The binder covers a largely helical surface of a phage minor head protein. A patch of aspartates and arginines lies at one end, a helix bearing methionine, isoleucine and threonine crosses the middle, and loops with methionine and proline close the other end. The binder is a 68-residue miniprotein with three helices.

Target sequence: MRKKKYRQGSVLSTHQRSKRAETQYRTSLSQVAREIGAIINQRYDGSNDSVLDIQQALADYSELIESWARRVATKFVDTVSQDNARLWQKNSHEMSRELKRLIAQAPVGDVMQSIVHEQIKYIKSLPMDAADRVYDIQNRAIEAVVNGERPEHFTAMITNSGNVTASRAKMIARTELGRATQALTQSRALAIGSTGYIWRTANDGDVRHSHKKLEGQFIDWHNPPTLDGMIGHAGALPNCRCYCEVSFSDS

Starting binder: MWELVDEFYFLLKKIYDSGDSEEVEKNGEELKEVYEKLMKEFEKRKEKGKLNEVLFEDIYNLYHFLFQ

Here is the predicted structure of the unmutated complex.
Amino acid sequence: MRKKKYRQGSVLSTHQRSKRAETQYRTSLSQVAREIGAIINQRYDGSNDSVLDIQQALADYSELIESWARRVATKFVDTVSQDNARLWQKNSHEMSRELKRLIAQAPVGDVMQSIVHEQIKYIKSLPMDAADRVYDIQNRAIEAVVNGERPEHFTAMITNSGNVTASRAKMIARTELGRATQALTQSRALAIGSTGYIWRTANDGDVRHSHKKLEGQFIDWHNPPTLDGMIGHAGALPNCRCYCEVSFSDS
Amino acid sequence: MWELVDEFYFLLKKIYDSGDSEEVEKNGEELKEVYEKLMKEFEKRKEKGKLNEVLFEDIYNLYHFLFQ
């Protein structure tokens, strides 16, 4: 038997992001970054021949980690999805049986598979990107010598590649957590007919003032706000400690 | 190109670490400039058949996630 309407303005507190998922993913990506740095620094001697050796070794490493990358990506998405689902369950006794069924039947599997595929590509690309970066910077070092300049800045950039890769990997973990969390929350909300949510803050001193001004306001899923020059939903924006209180109609 | 990629992620980190709206907006404007230069570099590489498609997709998707 179908309920006539979902209750307008009903409270569903969805957790924004899984710090556990971010930490686990960042740790895994840092291991790849350390190995990339080791491969480069063990082989680089300033010569173009050493750069060719580095390129081949990083390509081999990218293929070597294929199975491991699949496991890491799957673990990341599973952790994000589990933490997202836990919040929906916490609110379940405010929901009708039919609404619970619709949420359980939400087609998040396709979203999860898409996210896993993207993460596998990102992980395997880190060694290949580092190889291309070393090649580009080596060309800059050669140009410096040809122009009568000293190449030490560029060769230092090459030997610092592990740290650069680690910094990039850390940002990937942070940004992909935000994207995955928002995608899962929105997918479930749309499945139950939600048109939007009430913007809620963490109610602590870490909430950016521009974000706090949105507290209690209704946000349409199709019209994310612009805050500090960026467009995004609660929880998805950088340094956002906010979350979506999903609104739905009890129809 | 890779210097612009490094700058892109450096500015992104500053945006993510900042609690100050003015600082976020300033760094966001700088990020936009770097992004536009990166898109020009990706186009040049595409014309030569040397586009790093995964890197392009990553930066494109991330920028559009935040700014469009």

Every structure here is a prediction, and each effect on binding is computed from the modelled interface, not measured. Each step makes one or more substitutions in the parent, the best design so far. Residues numbered up to 68 are the binder's, and those above 100 are the target's.

R45Y, in helix 2, comes out far behind the starting design in the prediction. The binder's R45 forms salt bridges with the target's D132 and D136, which a neutral tyrosine cannot do. That loss is a plausible cause, although the variant cannot be placed reliably on the target. Arginine stays.

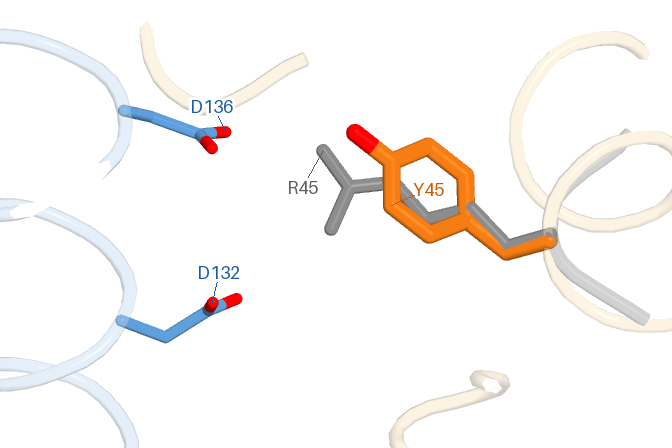
R45Y beside target D132 and D136, with the variant overlaid on the parent's pose, the old side chain in gray, the new in orange and target residues in blue. The close-ups each come from a single predicted structure, whose polar contacts are dashed; the description keeps to bonds found in a majority of the models.

L62F, in helix 3, is predicted to bind more tightly. Leucine touches only the target's T175, whereas phenylalanine also reaches I172 and E176, and nearby N61 and F65 gain contacts with R179 and G178, respectively. The larger ring seems to fill space along the target's central helix. This variant becomes the parent.

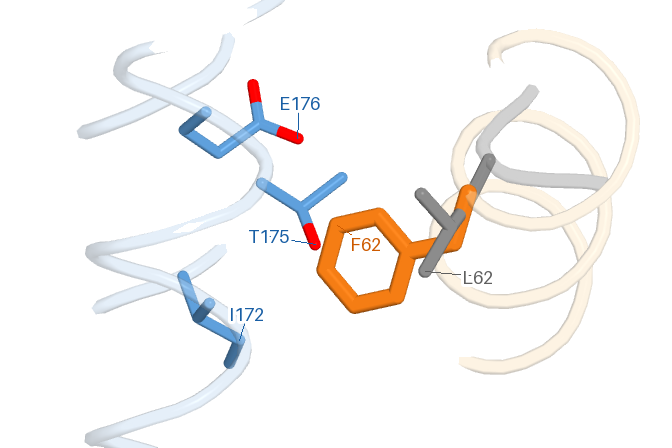
L62F with target I172, T175 and E176.

E3Y/E57D/L66E falls behind the new parent in the prediction. Y3 still meets M157 but gives up the salt bridge to R140, and the shorter D57 no longer pairs with K121. L66 lay against M230 and P238, with a hydrogen bond between its backbone and that of I231; E66 only grazes R179 and I231, and the binder shifts. Any of these losses could contribute, and the set is dropped.

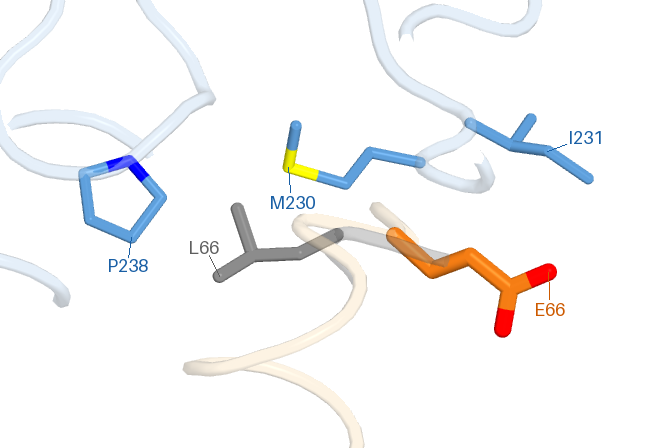
L66E with target M230, I231 and P238.

With W2Y, at the start of helix 1, predicted binding is much weaker. Tryptophan spreads across D129, D132, R133 and D136, hydrogen bonding to D132 and D136. Tyrosine keeps the bond to D132 and picks up I137, but loses the D129 contact and the bond to D136, while several helix 3 contacts also lapse. An aromatic ring alone is apparently not enough here.

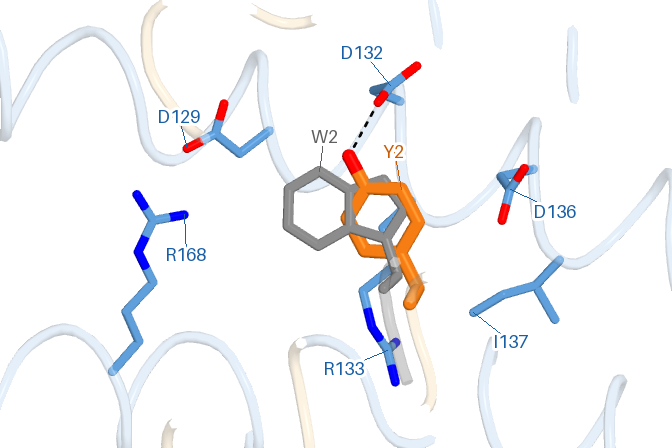
W2Y among target D129, D132, R133, D136 and I137.

W2N/V24Q also lands far behind in the prediction. Asparagine removes the broad ring at position 2, and glutamine puts a polar group where V24, in helix 2, rests on M230. No dependable complex emerges, so the new contacts are unknown. The previous step makes the loss of tryptophan a likely cause, without clearing V24Q.

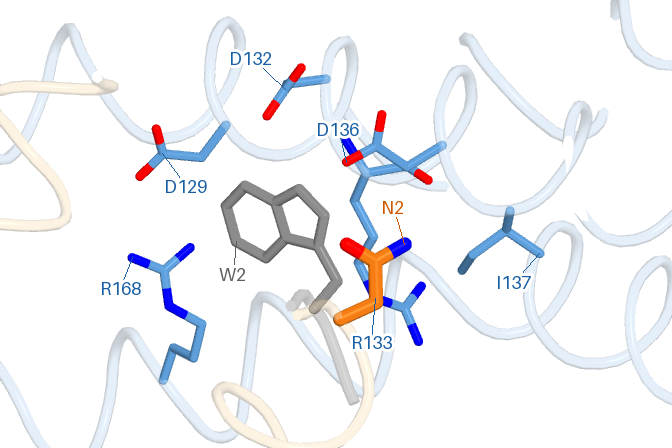
W2N overlaid on the parent's pose, near target D129, D132, R133 and D136.

Y9F, in helix 1, is predicted to bind more weakly. Tyrosine lies against R168, and phenylalanine keeps that contact while adding M171, so the local contacts do not explain the result. In helix 3, however, V54, N61 and F62 each lose a partner, suggesting that removing the hydroxyl subtly alters how the binder sits. Y9 is retained.

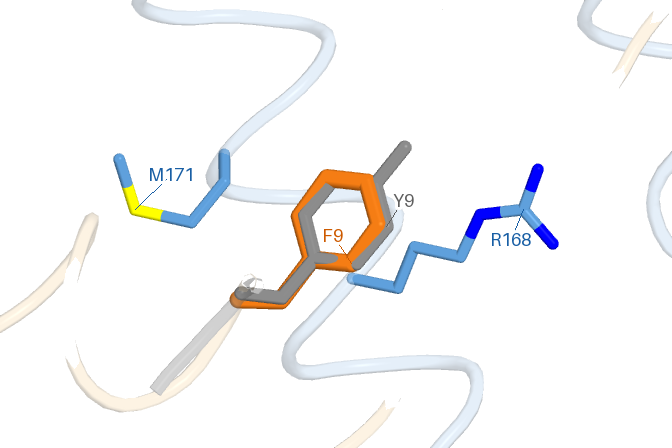
Y9F with target R168 and M171.

The prediction puts V24N/L66W far behind the parent. Both original side chains rest on M230, and L66 also meets P238 and the backbone of I231. In the variant the binder moves, N24 finds no lasting partner, and W66 merely brushes R208 and N239. Added polarity at one position, added bulk at the other, or both may spoil the fit against these loops.

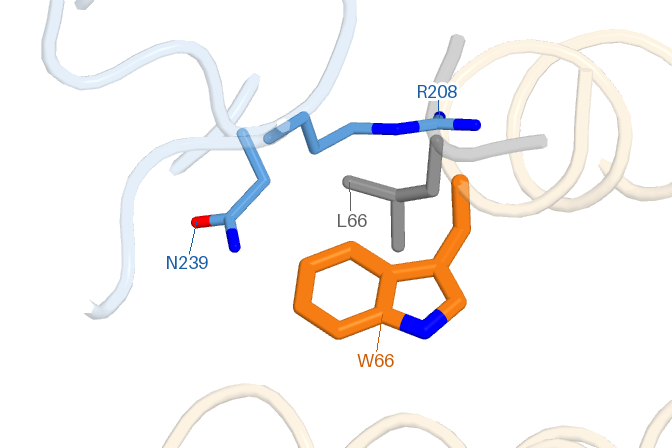
L66W near target R208 and N239, with the parent overlaid on the variant's pose.

L55F/E57D/D58Q, all in helix 3, comes out far ahead in the prediction. F55 settles against D129, which leucine hardly reached. D58 had a salt bridge to R168 but also sat near the negative E176; neutral Q58 gives up both, keeps Y122 and adds I172. D57 loses the bridge to K121. Better packing and relief of charge repulsion may outweigh the lost bridges, though no single substitution can be credited. All three pass into the new parent.

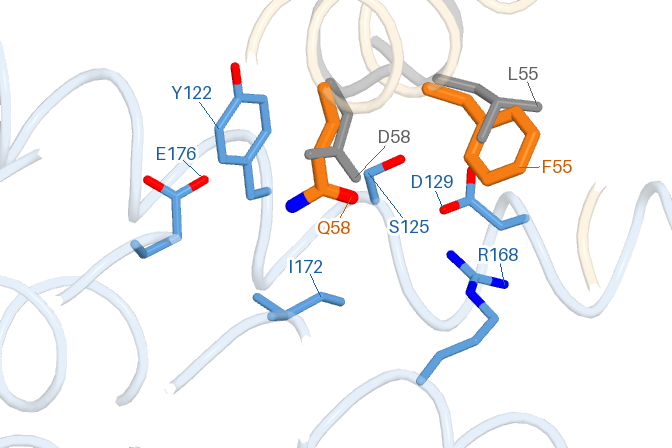
D58Q and L55F with target Y122, D129, R168, I172 and E176.

S18E, in the loop after helix 1, sharply weakens predicted binding. S18 makes backbone hydrogen bonds with R208 and N239, whereas E18 holds no stable contact, and nearby Y16 loses its backbone bond to R174. Glutamate might look like a good partner for an arginine, but this turn probably needs a small residue to approach the target. Serine stays.

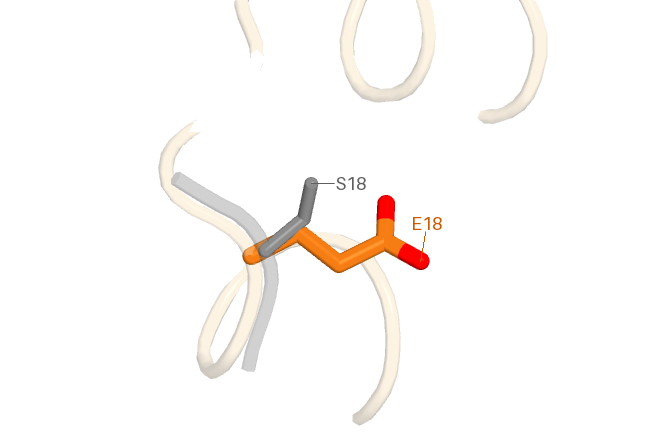
S18E with the parent overlaid on the variant's pose and no target residue near enough to draw.

K13F/S21K/F67L trails the parent by a wide margin in the prediction. F13 adds S167 and K170 to the existing M171 contact. However, K21 loses serine's hydrogen bonds to S210 and D228, and L67 leaves G229 and M230, where phenylalanine rested. The binder changes position, with I15 coming off M230 and P238. The new helix contacts seem unable to compensate for those lost on the loops.

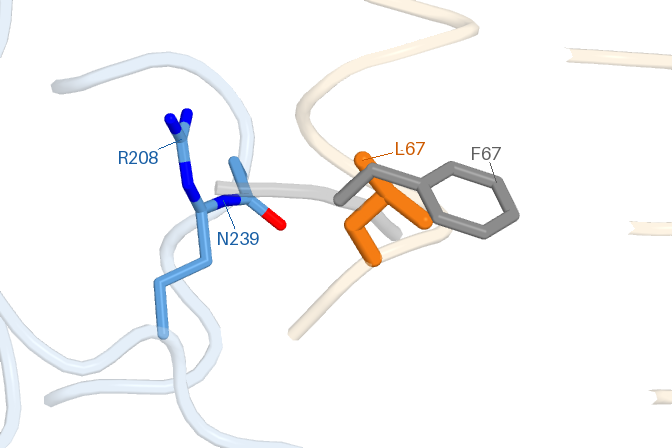
F67L near target R208 and N239, with the parent overlaid on the variant's pose.

F65Y, in helix 3, comes out about level in the prediction. Both rings lie against G178 and R179. Tyrosine trades A236 for T175 and Q182 and hydrogen bonds to the backbone of G178. An added hydrogen bond need not be a net gain, and the parent keeps F65.

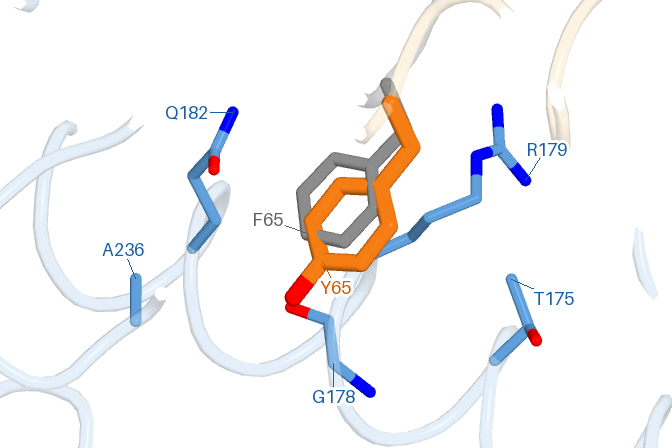
F65Y with target T175, G178, R179, Q182 and A236.

D57E/F62Y is predicted to bind more tightly than the parent. Restoring the longer glutamate recovers the salt bridge to K121, though it brings a negative charge near E118. Y62 keeps the ring contacts with I172, T175, E176 and R179 and adds a hydrogen bond to E176. Either substitution could account for the gain, and both are carried forward.

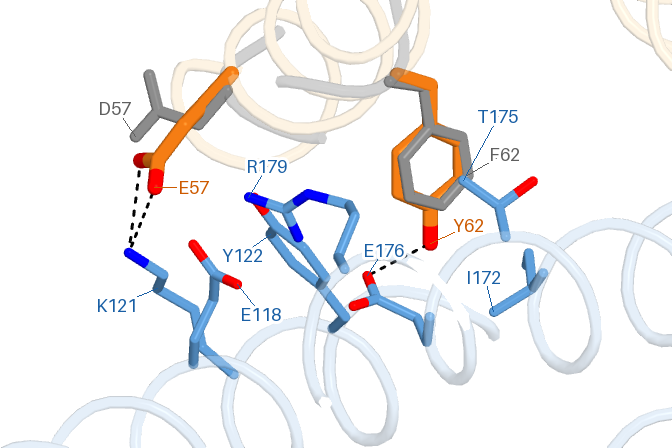
F62Y and D57E with target E118, K121, I172, T175, E176 and R179.

E3W/E57D comes out behind this parent in the prediction. W3 lies across R140, F154 and M157 but cannot replace glutamate's salt bridge to R140, and D57 again lets go of K121. The extra packing appears not to repay the lost charge pairs, although the two effects cannot be separated. Both glutamates stay.

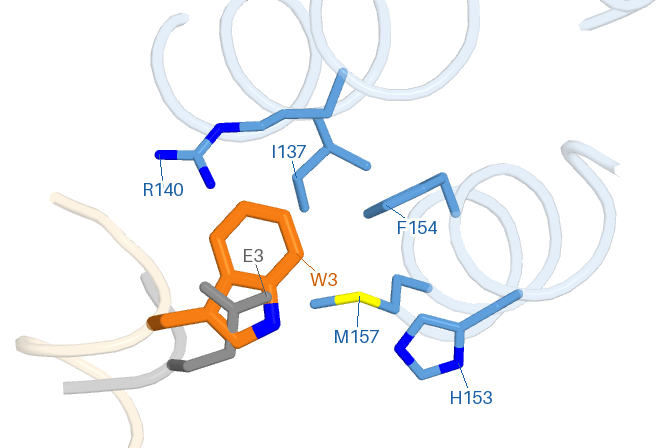
E3W with target R140, F154 and M157.

V24Y leaves predicted binding essentially unchanged. Valine touches M230 alone, while tyrosine also meets R208 and D228 and hydrogen bonds to R208 and the backbone of P238. There is evidently room for a ring, but the contacts do not explain why it brings no advantage. V24 is kept.

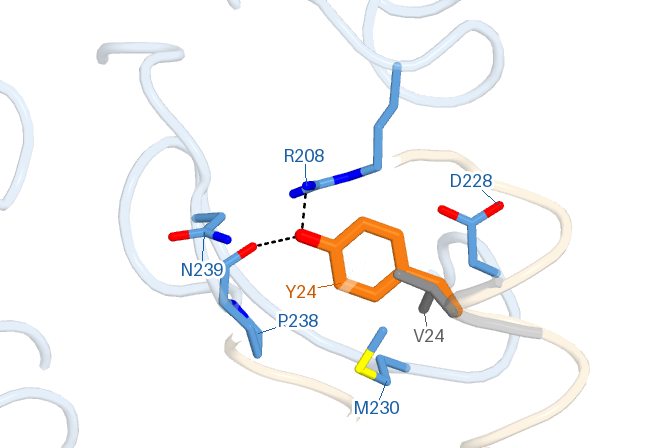
V24Y with target R208, D228, M230 and P238.

For I15R/Y16T/E57R, the prediction is much weaker binding. At the end of helix 1, I15 rests on M230 and P238, and Y16 spans M171, R174 and P238. In the shifted complex R15 has no settled partner and the small T16 only skims the surface. R57 also loses contact, having reversed the charge that paired with K121. Lost packing and lost charge pairing may both matter, and the parent stands.

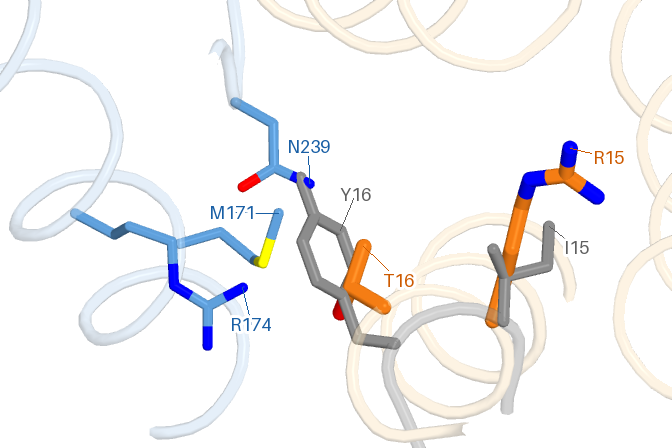
Y16T and I15R near target M171, R174 and N239, with the parent overlaid on the variant's pose.

W2D/N52T/Y62E falls far behind in the prediction. The variant has no trustworthy placement, so any explanation rests on the parent's contacts. D2 would put an acid beside D132 and D136, and E62 another beside E176, each in place of a well-packed ring. T52 may also fail to reproduce asparagine's hydrogen bonds to D129 and D132. None is adopted.

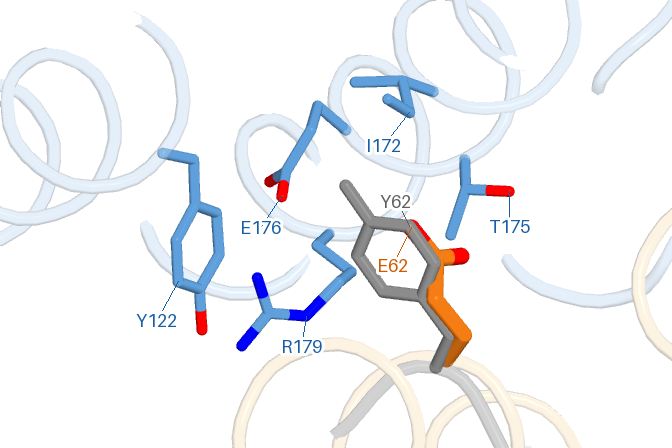
Y62E overlaid on the parent's pose, near target I172, T175, E176 and R179.

The best design of the series is the parent produced by D57E/F62Y. It differs from the start by L55F/D58Q/L62Y, since position 57 has returned to glutamate. It comes out far ahead of the start in the prediction, and its interface is modelled with confidence.

Final binder: MWELVDEFYFLLKKIYDSGDSEEVEKNGEELKEVYEKLMKEFEKRKEKGKLNEVFFEQIYNYYHFLFQ

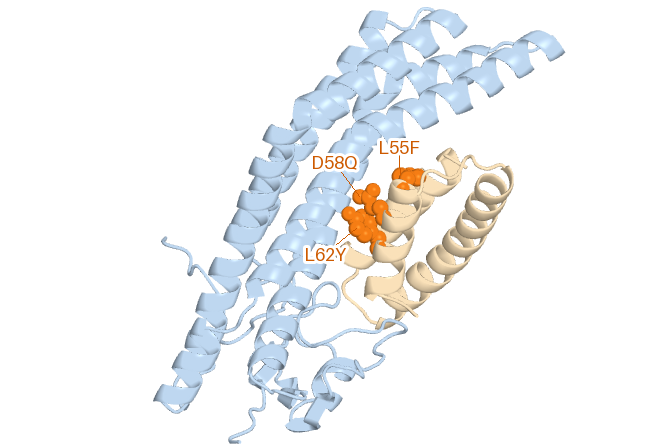
The final complex, with the target in pale blue, the binder in pale orange and the side chains that differ from the start as orange spheres.

Against this target, the predictions favor a binder that holds all three parts of the surface. At the charged patch they favor tryptophan at binder position 2 and arginine at 45, facing the target's aspartates. In the middle they favor tyrosine at 9 and an aromatic ring at 62, where the best design has a tyrosine bonded to E176. Phenylalanine at 55, neutral glutamine at 58 and glutamates at 3 and 57 also belong to the preferred pattern, though their support comes only from combined substitutions.

Toward the target's loops, the predictions favor a small serine at binder position 18. Combined substitutions also point to serine at 21, tyrosine at 16 and hydrophobic side chains at 15, 66 and 67, around M230 and P238. Positions 24 and 65 accept tyrosine without a clear benefit. The changes to avoid, by these predictions, are shrinking the ring at 2, putting charged side chains in place of the small or hydrophobic ones on the loops, and replacing well-packed rings with acids that face the target's own acidic residues.